Q: The target is a spore coat protein from Bacillota.

Target sequence: MNNQGLAIHEKAELHEMLVFKTNCLNKSQVAQNMVQDTQLKSLLQQDVQASKQSITTLQGLLNQ

Starting antibody Fv: VH: QVQLVQSGAEVKKPGASVKVSCKVSGYTVGNLYTHWVRQAPGKGLEWMGGFYSDVNVKIYAQKFQGRVTMTEDTSTDTAYMELSSLRSEDTAVYYCATPDPESGSIFVMDPWGRGTLVTVSS VL: QSALTQPPSASGSPGQSVTISCTGTSSDVGGYSYVSWYQQHPGKAPKLMIYEDSKRPSGVPDRFSGSKSGNTASLTVSGLQAEDEADYYCSSYDPHVPELVFGTGTKVTVL

The predicted pose of the binder on its target:
């Protein structure tokens, strides 16, 4: 990976991953609202928070 | 039940900008992804892009890159689409839509707003 | 933005079936992405009829069915009724662009 920025094909691959993760985030948030078991709901909340952090990191990389 | 209420019809001159609003009610978790789709008179549906406000993710169709801005005011649950440098070919009905809750996929649109007619007259 | 190819029109008599094709590429319809179908009556917003290739949302009658094979998806409307007269659009996501793509649309006429 180039230290002075991402190559064009690397930016395209990260952009694909960003959209994929955003879709996964939406699915997790919908599932979280439907689940009644409190332990499963808590586990989904942890997954949602980790996904948001991953998305933020990807966006940061794309802006370099 | 999710309801989408769009702003009223607009008439614009070439070179101007338009900002269409879409108020979302009945779906209040701060994870709303809003699509914008347009339809020129007598033509088919054209996806313009979408915005996931919770994480500030913007996905714009390449055709509209540089002319479109999609935002949301979370205090009013209102999504906005702004299209600049308008041309007569931008005359269309502009729809907002949200992801279908049954699928959970951001790529499946249900429900849709009623549409906002934007007329660009030279 | 490339559109998915649909026939411009299809027709049938009440009680008959019509099938609408939606042809894309290995990047969208033929890839890992699902196909959705939308119905649009004149002057109205589109309404979701099929998602995930073949699933019906709540409230959509079972006479609407979807399938997919290779790069082509199909919507079948059986037991045609007058209210089925509308425009129909398929959609699929192309992850490599990335863009959501609609079909060219099919006008269904009930004779």
């Amino acid at each position: 990976m180039n230290n002075q920025g991402l190559a064009i094909h690397e930016k395209a691959e990260l952009h694909e991953m960003l959209v994929f993760k955003t879709n996964c985030l939406n699915k997790s948030q919908v599932a979280q609202n439907m689940v009644q078991d409190t332990q499963l709901k808590s586990l989904l909340q942890q997954d949602v928070q980790a996904s948001k952090q991953s998305i933020t990191t990807l966006q940061g990389l794309l802006n370099q | 039940q999710v309801q989408l209420v769009q702003s009223g019809a607009e008439v614009k001159k070439p070179g101007a900008s338009v900002k269409v609003s879409c108020k979302v009610s009945g779906y209040t978790v701060g994870n709303l992804y809003t699509h914008w789709v347009r339809q020129a008179p007598g033509k088919g549906l054209e996806w313009m892009g979408g915005f996931y406000s919770d994480v500030n993710v913007k996905i714009y169709a390449q055709k509209f890159q540089g002319r479109v801005t999609m935002t949301e005011d979370t205090s009013t649950d209102t999504a906005y689409m702004e299209l600049s440098s308008l041309r007569s070919e931008d005359t269309a009905v502009y729809y907002c839509a949200t992801p279908d809750p049954e699928s959970g996929s951001i790529f499946v649109m249900d429900p849709w707003g009623r549409g906002t007619l934007v007329t660009v007259s030279s | 933005q490339s559109a998915l190819t649909q026939p411009p029109s299809a027709s049938g008599s009440p009680g008959q079936s019509v099938t609408i094709s939606c042809t894309g590429t290995s990047s969208d319809v033929g890839g890992y992405s699902y196909v959705s179908w939308y119905q649009q009556h004149p002057g109205k917003a589109p309404k979701l009829m099929i998602y995930e290739d073949s699933k019906r949302p709540s409230g959509v009658p079972d006479r609407f069915s979807g399938s997919k094979s290779g790069n082509t998806a199909s919507l079948t409307v059986s037991g045609l009724q007058a209210e089925d007269e509308a425009d129909y659009y398929c959609s699929s996501y192309d992850p490599h662009v990335p863009e959501l793509v609609f079909g060219t649309g099919t006008k269904v006429t009930v004779l």

All structures and outcomes here are computed, not measured, so real binding may differ.

Each chain is numbered sequentially, with H: for heavy, L: for light and no prefix for the target. What comes of Y to F at position H:52, I to S at H:59 and I to L at H:106?

A: Predicted binding is weaker. H:F52 keeps the tyrosine's packing against T22, L25 and N26 but lacks the hydroxyl that hydrogen-bonds to Q29. The small H:S59 lets go of V19, and H:L106 trades contact with N26 for T22. Any of these could contribute.

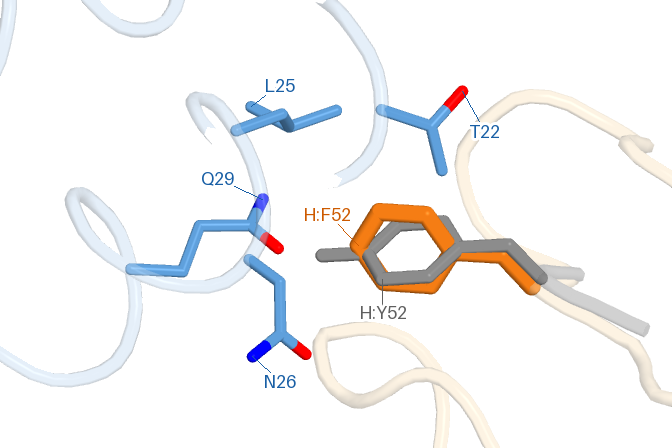
Y to F at H:52 beside T22, L25, N26 and Q29, with the old side chain gray, the new one orange and target residues blue. Throughout, dashed lines are the polar contacts of just the one model drawn; only those that persist from model to model count as bonds in the text.

Q: What about Y to R at position H:52, G to R at L:31 and P to F at L:95?

A: Predicted binding is about the same, so the parent sequence stays. Arginine still reaches L25 and hydrogen-bonds to Q29, but gives up T22 and N26 and brings positive charge near K52. New contacts from H:N31 to Q29 and H:P99 to N26 may compensate. Neither light-chain substitution engages the target much.

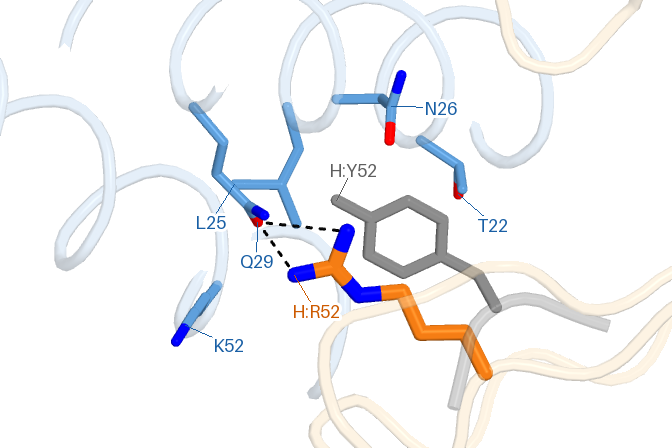
Y to R at H:52, with T22, L25, N26, Q29 and K52.

Q: And Y to E at position H:52?

A: That is a large predicted loss. The model cannot place the antibody reliably, so there are no new contacts to read. Glutamate probably suits this spot poorly because it puts a short, charged side chain where a ring covered T22, L25 and N26.

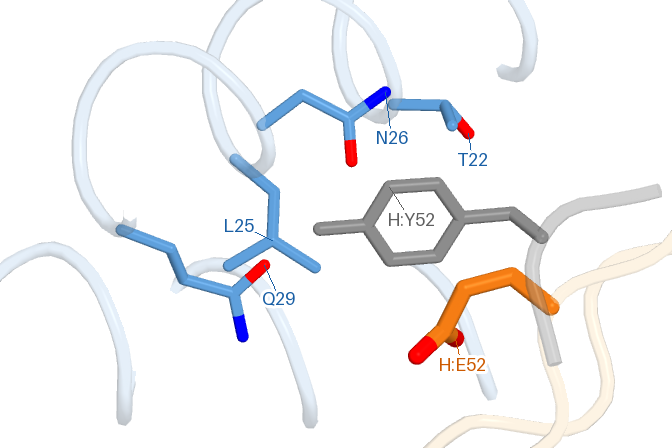
Y to E at H:52, with T22, L25, N26 and Q29.

Q: Suppose Y to R at position H:52 comes with H to S at L:96?

A: Predicted binding is essentially unchanged. H:R52 again holds L25 and Q29 despite the nearby K52, and H:N31 again gains a backbone hydrogen bond to Q29. L:H96 only grazes E16, so serine has little to lose.

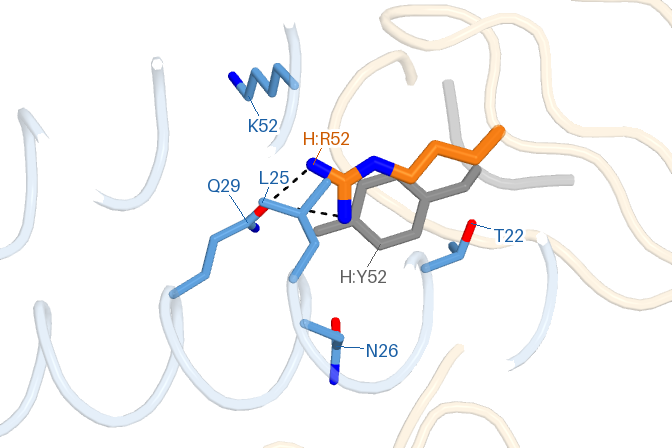
Y to R at H:52, near T22, L25, N26, Q29 and K52.

Q: How does Y to N at position H:52 fare?

A: It makes a poorer predicted binder. Asparagine keeps none of the tyrosine's contacts, and the backbone hydrogen bond from H:V55 to Q59 goes too. Polarity alone seems insufficient: the position appears to need the reach to touch L25 while donating a hydrogen bond to Q29.

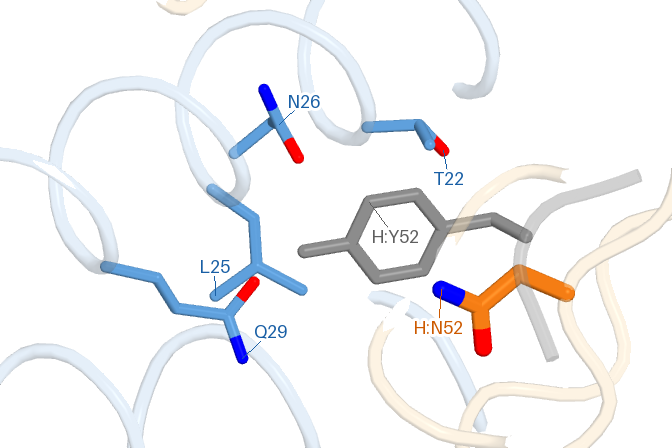
Y to N at H:52, with T22, L25, N26 and Q29.

Q: What happens with N to Q at position H:31, Y to F at H:33 and P to K at L:98?

A: They give a predicted gain and become the parent sequence. The longer H:Q31 rests against Q29, which asparagine only brushed. H:F33 packs against T22 and makes a backbone hydrogen bond to N26, where tyrosine had no stable contact. L:K98 lies against H15, as proline did. Closer fit along this helix may outweigh lost contacts with L18 and V19, though no single substitution can be credited.

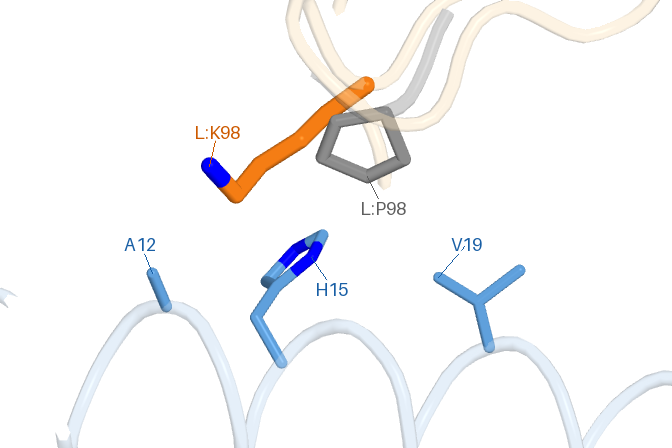
P to K at L:98, with A12, H15 and V19.

Q: What about D to E at position H:54, V to Q at H:57 and I to Q at H:106?

A: Predicted binding is much weaker, and no dependable complex emerges. In the parent sequence, H:D54 forms a salt bridge with K52 and a hydrogen bond to Q29, H:I106 sits against N23 and N26, and H:V57 hardly touches the target. Lengthening the acid or making the hydrophobic side chains polar could each disturb the fit.

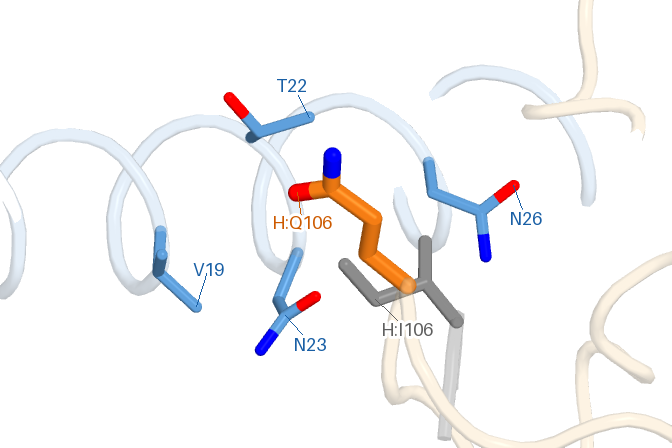
I to Q at H:106, with V19, T22, N23 and N26.

Q: And P to F at position L:95 by itself?

A: This is a better predicted binder, and it is carried forward. Proline only skims E16, whereas phenylalanine lies across E16, V19 and F20, plausibly burying a hydrophobic patch. L:Y93 also gains a hydrogen bond to H15. The same ring made little contact in the second trial, so its benefit seems to depend on the surrounding sequence.

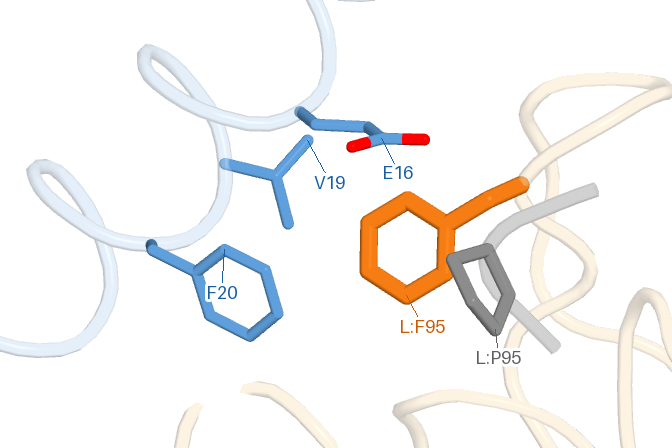
P to F at L:95, with E16, V19 and F20.

Q: What follows from P to F at position H:101 and D to V at L:53?

A: Predicted binding is stronger, and both join the parent sequence. H:F101 settles against the hydrophobic V30, which proline barely reached. H:Y27 gains hydrogen bonds to N33 and the Q29 backbone, and H:Q31 gains one to N33, while H:D54 loses its bond to Q29. L:53 has no stable target contact before or after, making the ring the likelier cause, though it is not tested alone.

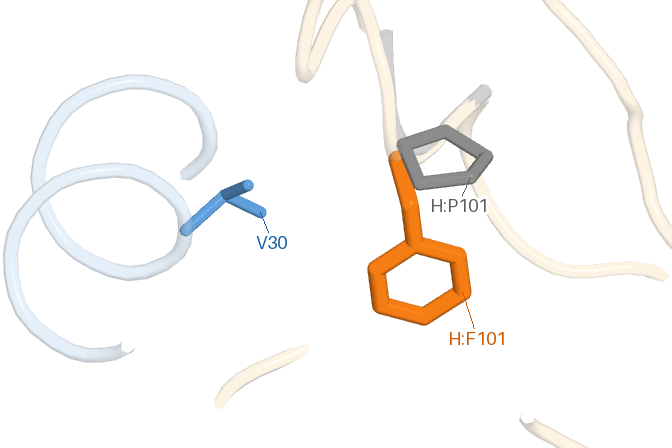
P to F at H:101, beside V30.

Q: How about F to L at position H:101 with G to L at H:104?

A: The result is a predicted loss. H:L101 still touches V30. H:L104 packs against K27 and V30, but its backbone hydrogen bond moves from N26 to K27, and H:Y52 and H:P99 also lose interactions with N26. Bulk in place of glycine may shift the loop, although the smaller side chain at H:101 could also matter.

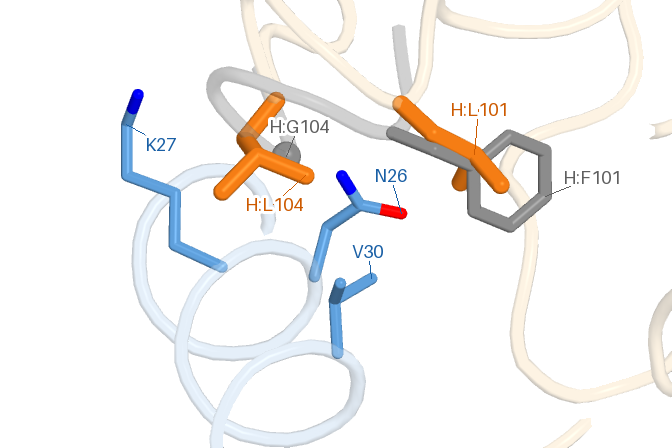
F to L at H:101 and G to L at H:104, with N26, K27 and V30.

Q: What does N to D at position H:56 do?

A: Predicted binding holds roughly level, and the substitution is not kept. Both residues just brush Q59, so the added charge probably has little to act on.

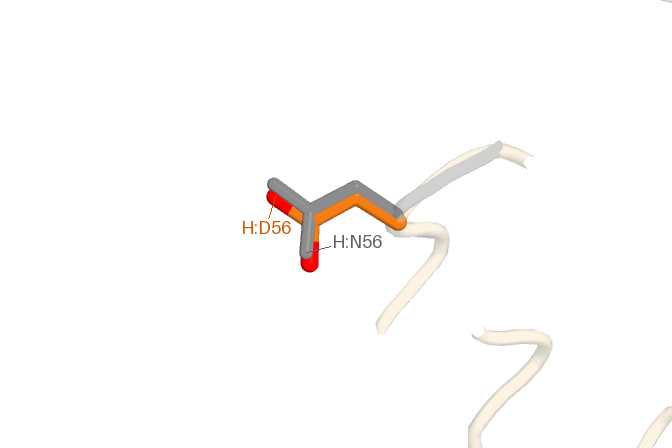
N to D at H:56, with no target residue near enough to draw.

Q: And F to P at position L:95 with K to P at L:98?

A: Restoring both prolines makes a poorer predicted binder. L:P95 now retains contact with E16, V19 and F20 and adds a backbone hydrogen bond to E16, while L:P98 touches H15 and V19. Those contacts do not explain the decline. The loss of hydrogen bonds from L:Y93 to H15 and H:Y27 to Q29 may play a part.

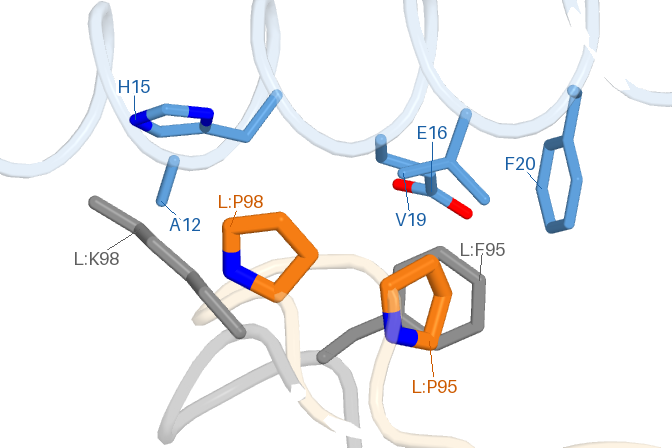
F to P at L:95 and K to P at L:98, with A12, H15, E16, V19 and F20.

Q: What about N to D at position H:56, F to L at H:107 and Y to H at L:93?

A: Predicted binding is far weaker. H:L107 loses the ring's contact with V19 and scarcely reaches N23. L:H93 stays against V19 but no longer hydrogen-bonds to H15, and L:Y32 loses its bond to E16. Since H:D56 is neutral alone, shrinking the aromatic residues around V19 is the likelier cause.

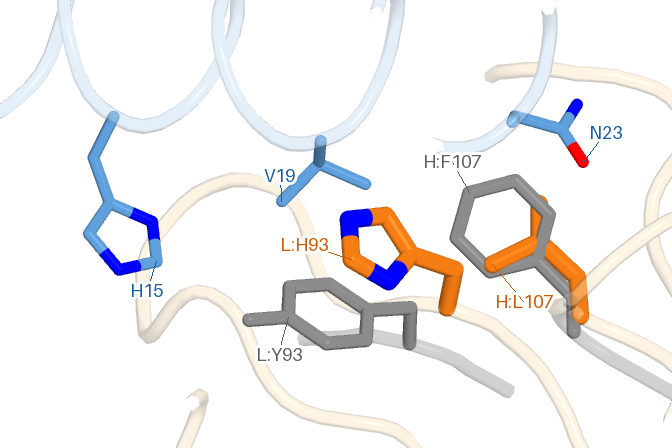
F to L at H:107 and Y to H at L:93, with H15, V19 and N23.

Q: How does Y to N at position H:52 do alongside N to F at H:56?

A: It is a predicted loss. Asparagine only grazes L25, giving up tyrosine's packing and its hydrogen bonds to Q29 and the N26 backbone. H:F101 also leaves V30. H:F56 remains marginal beside Q59, so the result probably reflects the same shortfall that H:N52 shows alone.

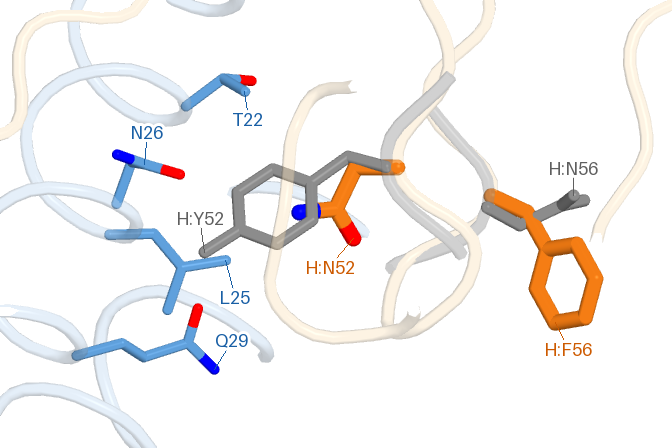
Y to N at H:52 and N to F at H:56, with T22, L25, N26 and Q29.

Q: What comes of D to V at position H:54 and Y to M at L:32?

A: Together they make a much poorer predicted binder. H:V54 still touches K52 but cannot form the salt bridge. L:M32 keeps F20 but loses tyrosine's packing and hydrogen bond with E16. Each removes the partner of a charged target residue, and their shares cannot be separated.

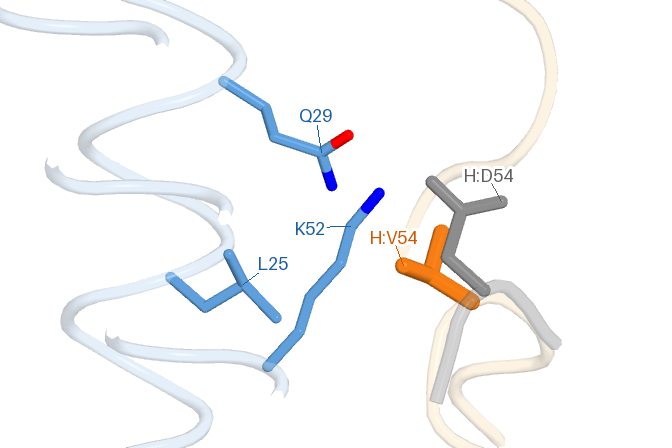
D to V at H:54, with L25, Q29 and K52.

Q: And V to M at position H:55, S to I at H:105 and F to I at H:107?

A: The predicted loss is large, with no trustworthy binding arrangement. H:V55 normally nestles among L25, K52 and I55, where methionine may be too long. Isoleucine removes the H:107 ring from V19 and N23, and adds bulk at H:105, where serine lightly touches N23 and K27. The cause remains uncertain.

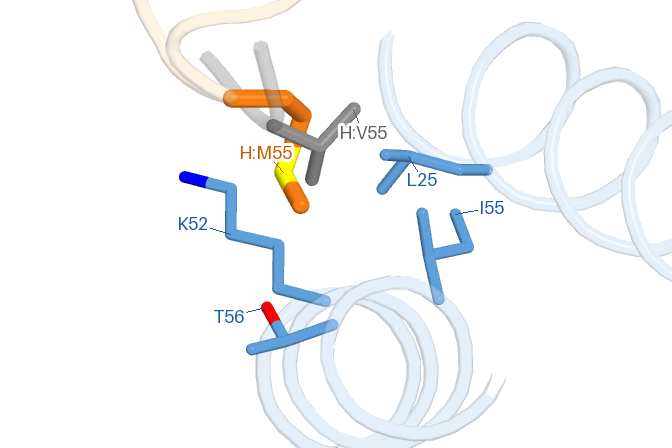
V to M at H:55, with L25, K52, I55 and T56.

Q: Which design comes out best overall?

A: The one carrying H:Q31, H:F33, H:F101, L:V53, L:F95 and L:K98. Its predicted binding is far stronger than the starting design's, and its interface is modelled with confidence.

Final sequence: VH: QVQLVQSGAEVKKPGASVKVSCKVSGYTVGQLFTHWVRQAPGKGLEWMGGFYSDVNVKIYAQKFQGRVTMTEDTSTDTAYMELSSLRSEDTAVYYCATPDFESGSIFVMDPWGRGTLVTVSS VL: QSALTQPPSASGSPGQSVTISCTGTSSDVGGYSYVSWYQQHPGKAPKLMIYEVSKRPSGVPDRFSGSKSGNTASLTVSGLQAEDEADYYCSSYDFHVKELVFGTGTKVTVL

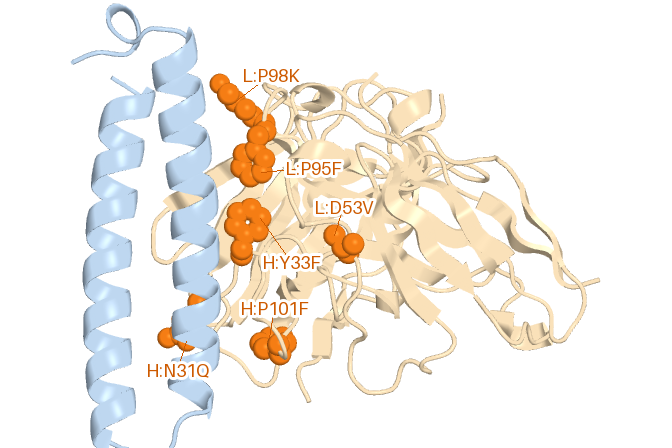
The final complex, with the target pale blue, the binder pale orange and side chains that differ from the start as orange spheres.

Q: What does this target want from a binder?

A: The predictions favor aromatic cover along the helix from H15 to N33. L:F95, L:Y93 and H:F107 surround V19, L:Y32 and L:F95 cover F20, H:F33 meets T22, and H:F101 meets V30. Tyrosines also supply hydrogen bonds: L:Y93 to H15, L:Y32 to E16, H:Y27 to N33 and H:Y52 to Q29. H:52 needs a long side chain that both packs and donates a hydrogen bond, with arginine apparently tolerated.

They also favor keeping aspartate at H:54 opposite K52, compact hydrophobic residues at H:55 and H:106, and glycine at H:104, though that evidence comes from combined substitutions. They argue against glutamate or asparagine at H:52 and, less directly, against shrinking the rings around V19 or leaving E16 and K52 without polar partners.